# Nanobody substitutions against a DUF3574 protein

The target was a DUF3574 domain-containing protein from Planctomycetaceae.

Target sequence: MKKFMTYLPLADNDGNAFPQSVIDGIIEDLCATFGGCTVGSTGTGYWKDGETLYVDKNISVSVAIDENSVEQAKAKVKEIGQLLKQEAMYFELFHSNVEIL

Starting nanobody (both chains numbered sequentially): QVQLVESGGGLVQAGGSLRLSCAASGFTLSRGLVHWYRQAPGKEREWVAAIFFRNGSAHYADSVKGRFTISRDNAKNTVYLQMNSLKPEDTAVYYCNVVIPSDDGPAADYWGQGTQVTVSS

Predicted complex (target, then binder):
């Protein structure tokens, strides 16, 4: 199995917070799609573009997947990003052996 | 061509019920996240409920849990908000908002014009 990680934004691009239950619903759907996931804590992302410093809140989600599910996982993360009004989503695939004992 | 049409608002006595509809035409809700918001005069817009149209997963603000039910009808491309045990504080204009993913570009973000709900004491 492989593992991937993504970050879910907690607010739209205008700074309006998403309802927590909607974020929870996205997480539940993601975990159900792949048979489980690990939800991290809330993080703060910093990004500088020229002289402007951008700050956003996010929550990390990690998912163990079969190698045959990598394209499905990318498609799902892209769809989630669009539901949350994002132009792009972080997707990190880990090359590791994942086993559930 | 593309429209969201809200309906079902009106005047009702406290303790009564109303069913709001949000019907989409010119596009499909099949992958959409549909929200209901409300706004009372002089107040900020408040989130009420949401449904993921694909799987029917429904979510509610604490102020309406147990009284309101959001649902979908795939065949009619429509979302409903069943409002029971209405209170005067539920008086507001109710808005439907839809976010639709797209494979070929940015997501669509559509708003209806709103429907008035008035709950008399």
């Amino acid at each position: 199995m492989k593992k991937f990680m993504t970050y879910l934004p907690l607010a739209d691009n205008d700074g309006n917070a998403f309802p927590q239950s909607v974020i929870d619903g996205i997480i539940e759907d993601l975990c159900a799609t792949f048979g489980g996931c690990t939800v991290g804590s809330t993080g703060t992302g910093y990004w500088k573009d020229g002289e402007t410093l951008y700050v956003d809140k996010n929550i990390s989600v990690s998912v163990a997947i079969d190698e045959n599910s990598v394209e499905q996982a990318k498609a799902k993360v892209k769809e989630i990003g669009q539901l949350l009004k994002q132009e792009a989503m972080y997707f990190e695939l880990f090359h590791s052996n994942v086993e559930i004992l | 061509q593309v429209q969201l049409v809200e309906s079902g608002g009106g005047l009702v006595q406290a303790g009564g019920s109303l069913r709001l509809s949000c019907a989409a035409s010119g596009f499909t809700l099949s992958r959409g996240l549909v929200h209901w918001y409300r706004q009372a005069p002089g107040k900020e817009r408040e989130w009420v409920a949401a449904i993921f149209f694909r799987n029917g997963s429904a979510h509610y603000a604490d102020s309406v849990k147990g009284r309101f039910t959001i649902s979908r009808d795939n065949a009619k491309n429509t979302v409903y908000l069943q409002m029971n045990s209405l209170k005067p504080e539920d008086t507001a204009v109710y808005y439907c908002n839809v976010v639709i993913p797209s494979d070929d570009g940015p997501a669509a973000d559509y708003w209806g014009q709103g429907t008035q709900v008035t709950v008399s004491s």

Every structure and effect on binding described here was computed by a model, not measured.

## Polar and nonpolar contacts of the CDR loops

The first variant, N55R, changed a CDR2 asparagine of the binder that grazed target D29. Predicted affinity decreased sharply from that of the starting design, and no reliable pose emerged. Binder R54 already formed a salt bridge with D29, so a second arginine may have crowded the site with positive charge.

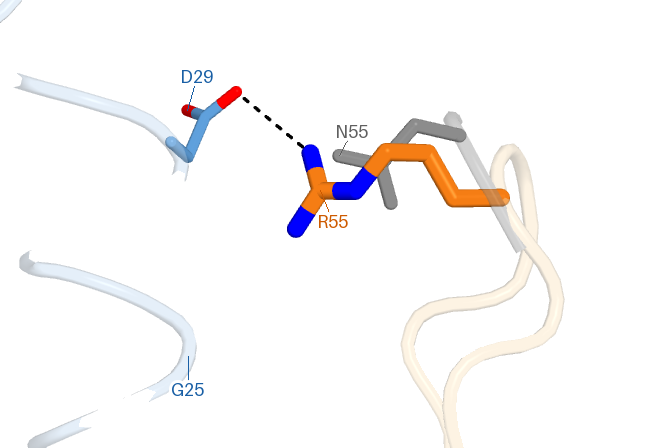
N55R near target G25 and D29, with the old side chain in gray, the new one in orange and target residues in blue. The close-ups each come from a single predicted structure, whose polar contacts are dashed; only those that persist from model to model count as bonds in the text.

D109S replaced a CDR3 aspartate that formed a salt bridge with target K85. The substitution was predicted to be strongly deleterious, leaving the binder's placement uncertain. Serine is short and uncharged, and the lost charge pair probably mattered.

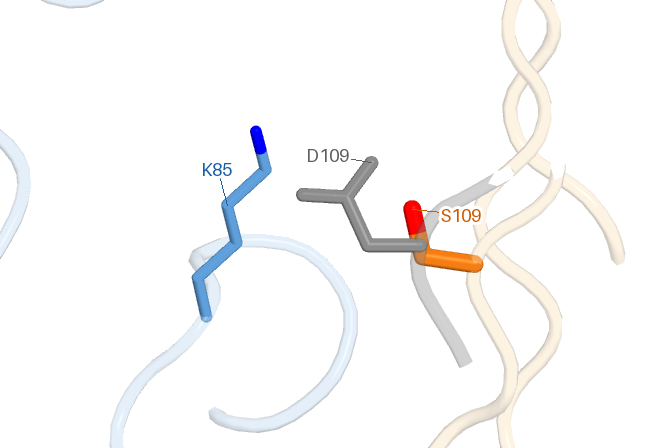
D109S with target K85.

In CDR2, H59Y altered a histidine that lay against target S21 and hydrogen-bonded to its backbone. The modelled interface deteriorated greatly, with no dependable pose. Tyrosine is longer and carries its polar group elsewhere, so it likely could not reproduce that fit.

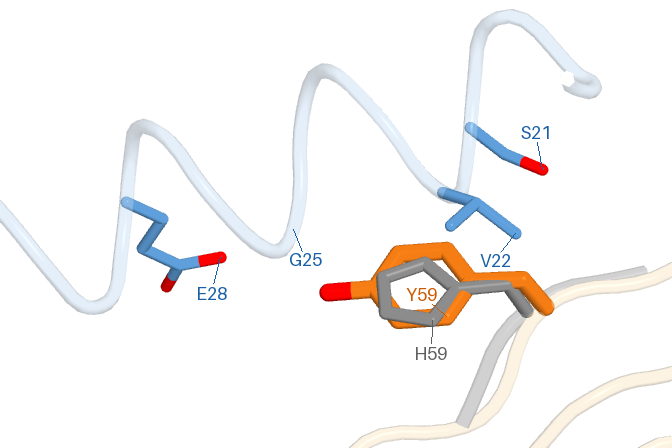
H59Y with target S21, V22, G25 and E28.

D103Y exchanged a CDR3 aspartate that only brushed target K78. This variant underperformed badly in silico and could not be docked with confidence. So slight a contact hardly explains the result, though the acid may have attracted the lysine or helped shape the loop.

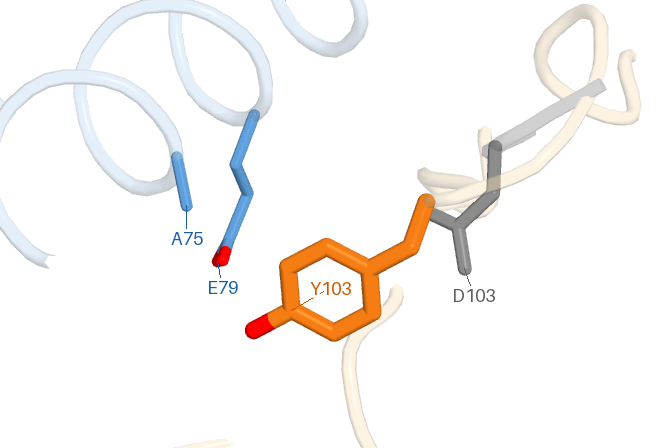
D103Y with target A75 and E79.

The CDR1 substitution L33R replaced a leucine in light contact with target V22 and L83. Predicted affinity fell steeply, and the model found no convincing complex. A long, charged side chain probably suited these nonpolar neighbors poorly. The starting design was still the running best.

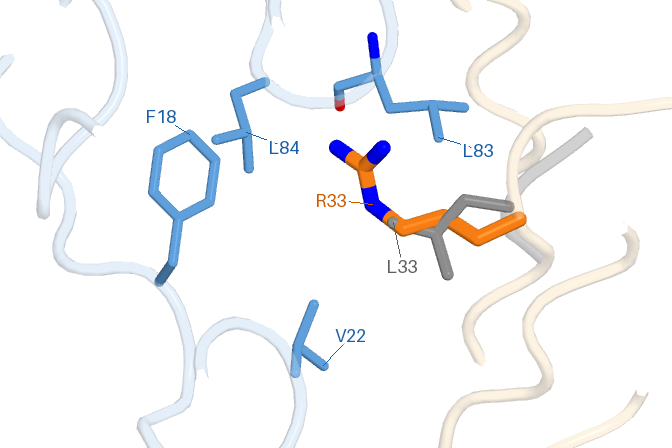
L33R, laid onto the earlier design's pose, with target F18, V22, L83 and L84.

## CDR3 alongside target Q82

S102R changed a binder serine whose backbone hydrogen-bonded to target Q82. The modelled interface improved, and this variant became the running best. R102 kept the same bond and gained no evident partner, so the contacts did not explain the benefit.

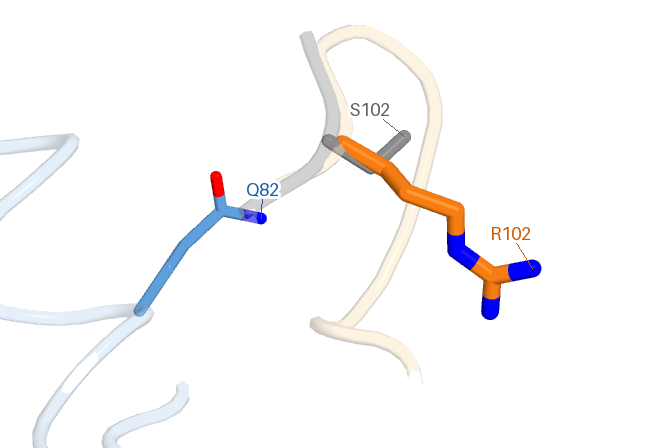
S102R with target Q82.

On that background, P106A replaced a proline at the margin of target Q82. It was predicted to be deleterious and was not kept. Alanine made the same marginal contact, suggesting that proline's value lay in stiffening the loop.

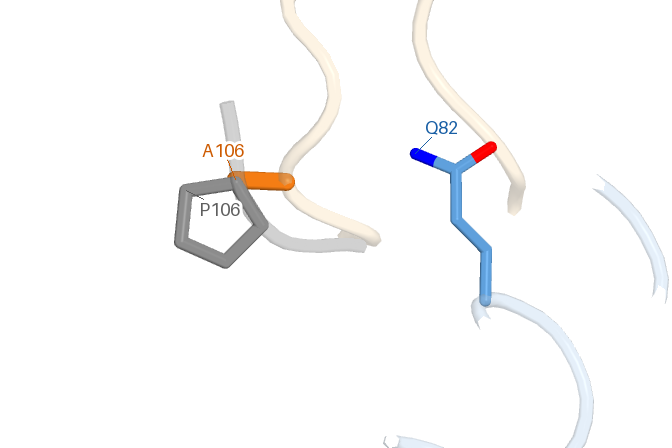
P106A with target Q82.

A107F enlarged a binder alanine that rested against target Q82. The variant outperformed the running best in silico and took its place, carrying both R102 and F107 forward. Phenylalanine contacted target K85 as well as Q82. Glutamine and lysine have nonpolar stems beneath their polar tips, and the broad ring plausibly covered these better than a methyl group could.

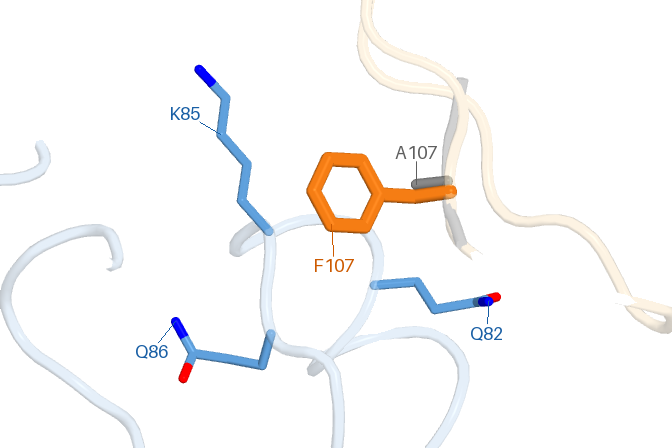
A107F with target Q82, K85 and Q86.

F107P then exchanged that ring, which spanned target Q82 and K85, for proline. Predicted affinity decreased greatly. P107 reached only Q82, and binder V99 also lost its contact with K85, although framework W47 gained one with target V22. Reduced packing around K85, perhaps with a distorted loop, was the likely cost.

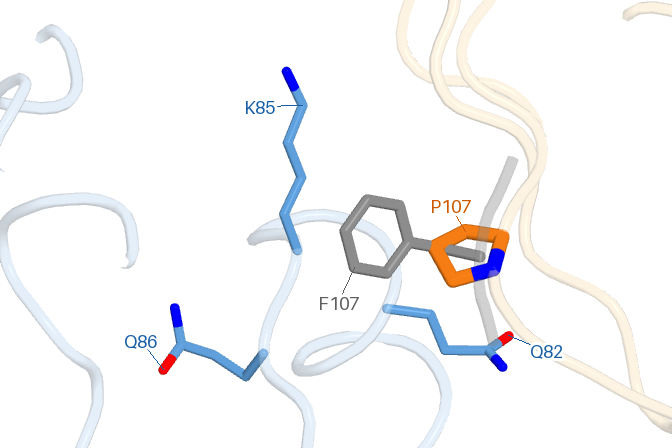
F107P with target Q82, K85 and Q86.

## Contacts at target S21, Q82 and K85

H59A shortened the CDR2 histidine, which in the running best touched target S21 and V22 and hydrogen-bonded to the S21 backbone. The modelled interface deteriorated severely, and no trustworthy pose remained. Since both a larger and a smaller residue had fared poorly, the site seemed to depend on histidine's particular size and hydrogen-bond geometry.

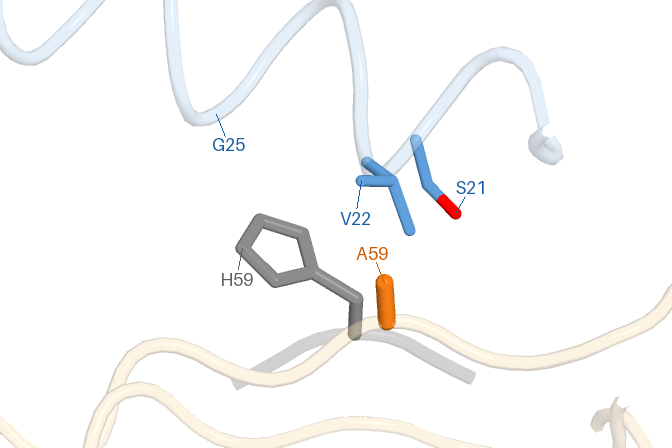
H59A with target S21, V22 and G25.

G105A added a methyl group to a CDR3 glycine whose backbone hydrogen-bonded to target Q82. The substitution was predicted to be neutral, and the running best retained glycine. A105 lost the bond and only skimmed Q82, which suggested that this bond contributed little.

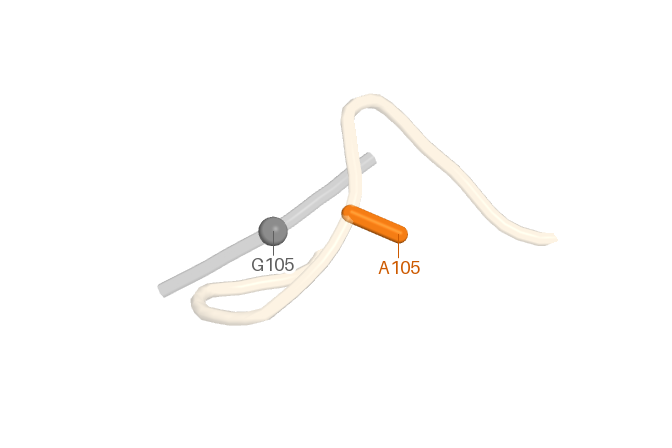
G105A, with no target residue close enough to be drawn.

F107R put arginine in place of the binder phenylalanine lying against target Q82 and K85. It underperformed the running best by a wide margin in silico. R107 still touched both residues, but other contacts shifted: binder F52 left target V22 and L83 for G25, binder V99 lost K85, and binder W47 gained V22. A positive charge beside K85 may have pushed the binder out of position. Reaching the lysine was apparently not enough, and a large uncharged ring suited this site best among the residues tried.

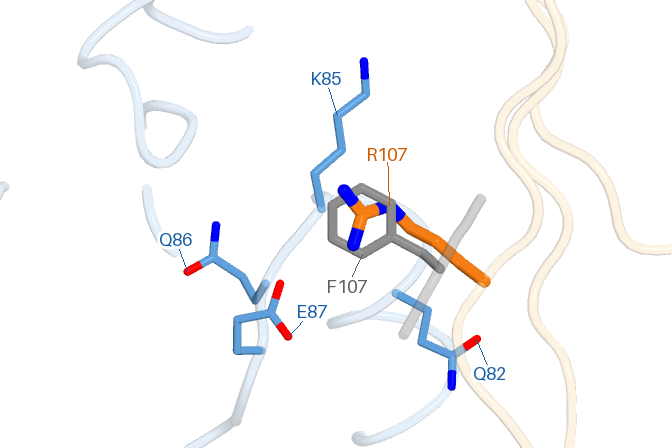
F107R with target Q82, K85, Q86 and E87.

## The nonpolar patch around target V22 and L83

A50P altered a binder alanine at the start of CDR2 that just reached target V22. It was predicted to be highly deleterious, and the complex could not be modelled reliably. Proline restricts the backbone and lacks an amide hydrogen, so it may have disrupted the strand supporting CDR2.

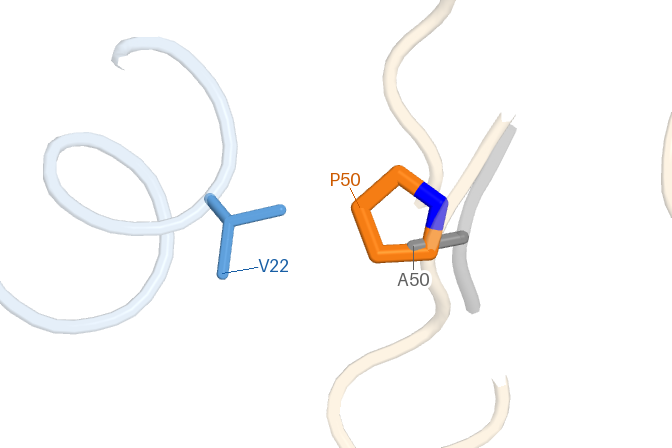
A50P, laid onto the earlier design's pose, with target V22.

L33A trimmed the CDR1 leucine that lightly touched target V22 and L83. Predicted affinity dropped sharply, with no credible pose. Together with L33R, this suggested that the position needed nonpolar bulk, perhaps to support neighboring binder loops as much as to meet the target.

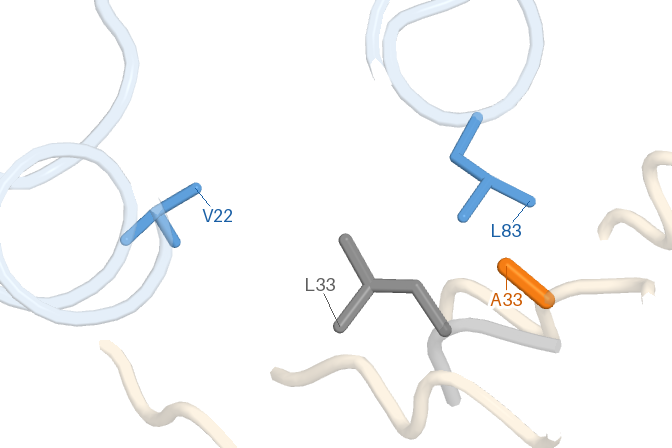
L33A with target V22 and L83.

F52I replaced a CDR2 phenylalanine nestled against target V22, I26 and L83. The modelled interface deteriorated. I52 retained only I26, while binder L33 settled more closely onto V22. Isoleucine is also hydrophobic, but its smaller, branched side chain apparently could not span the patch.

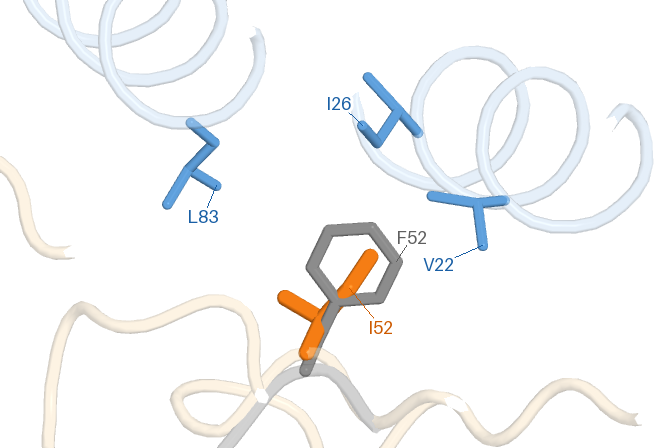
F52I with target V22, I26 and L83.

P101L changed a CDR3 proline that sat against target E79, Q82 and L83. The variant underperformed heavily in silico and yielded no secure pose. Leucine may have been too bulky for this spot, or may have relaxed a loop shape that proline held.

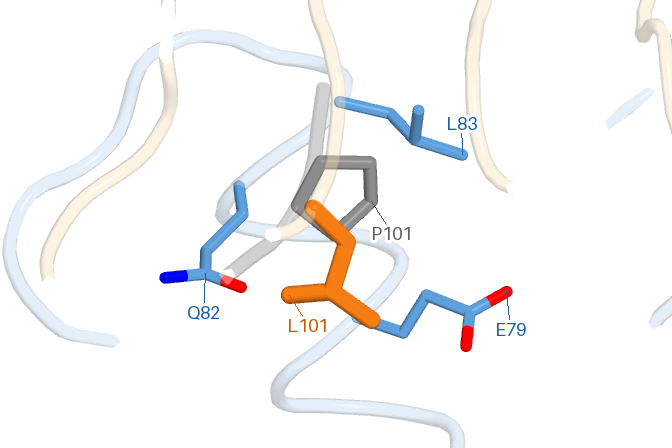
P101L, laid onto the earlier design's pose, with target E79, Q82 and L83.

## What the predictions favor

The best design overall was S102R+A107F. Its predicted affinity was far higher than that of the starting design, although confidence in its modelled interface was only moderate.

Final sequence: QVQLVESGGGLVQAGGSLRLSCAASGFTLSRGLVHWYRQAPGKEREWVAAIFFRNGSAHYADSVKGRFTISRDNAKNTVYLQMNSLKPEDTAVYYCNVVIPRDDGPFADYWGQGTQVTVSS

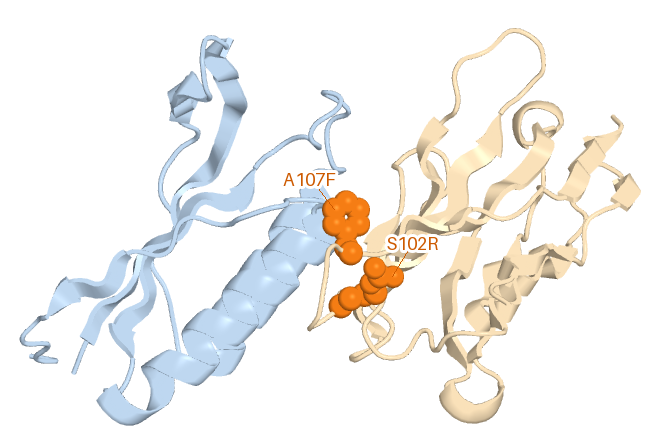
The final complex, with the target in pale blue, the binder in pale orange and the side chains changed from the start as orange spheres.

The predictions favored nonpolar cover for the target's helical patch of V22, I26 and L83, supplied by an aromatic ring at binder position 52, leucine at 33 and proline at 101. Target S21 was best served by binder H59. Around target Q82 and K85, they favored phenylalanine at 107, an acid at 109 to pair with the lysine, and proline at 106. Arginine at 102 helped for reasons that remained unclear, while 105 tolerated alanine.

The binder's R31 and R54 formed salt bridges with target E79 and D29, its W47 lay on P19, and its V99 met L83 and K85. None of these binder residues was varied, so their importance remained untested.

The predictions argued against arginine at binder positions 33, 55 and 107, proline at 50 and 107, tyrosine in place of D103, and smaller side chains at 33, 52 and 59. Even lightly contacting residues were often costly to replace, so the modelled target favored a binder that preserved its loop shapes and charge pairs while extending uncharged packing over Q82 and K85.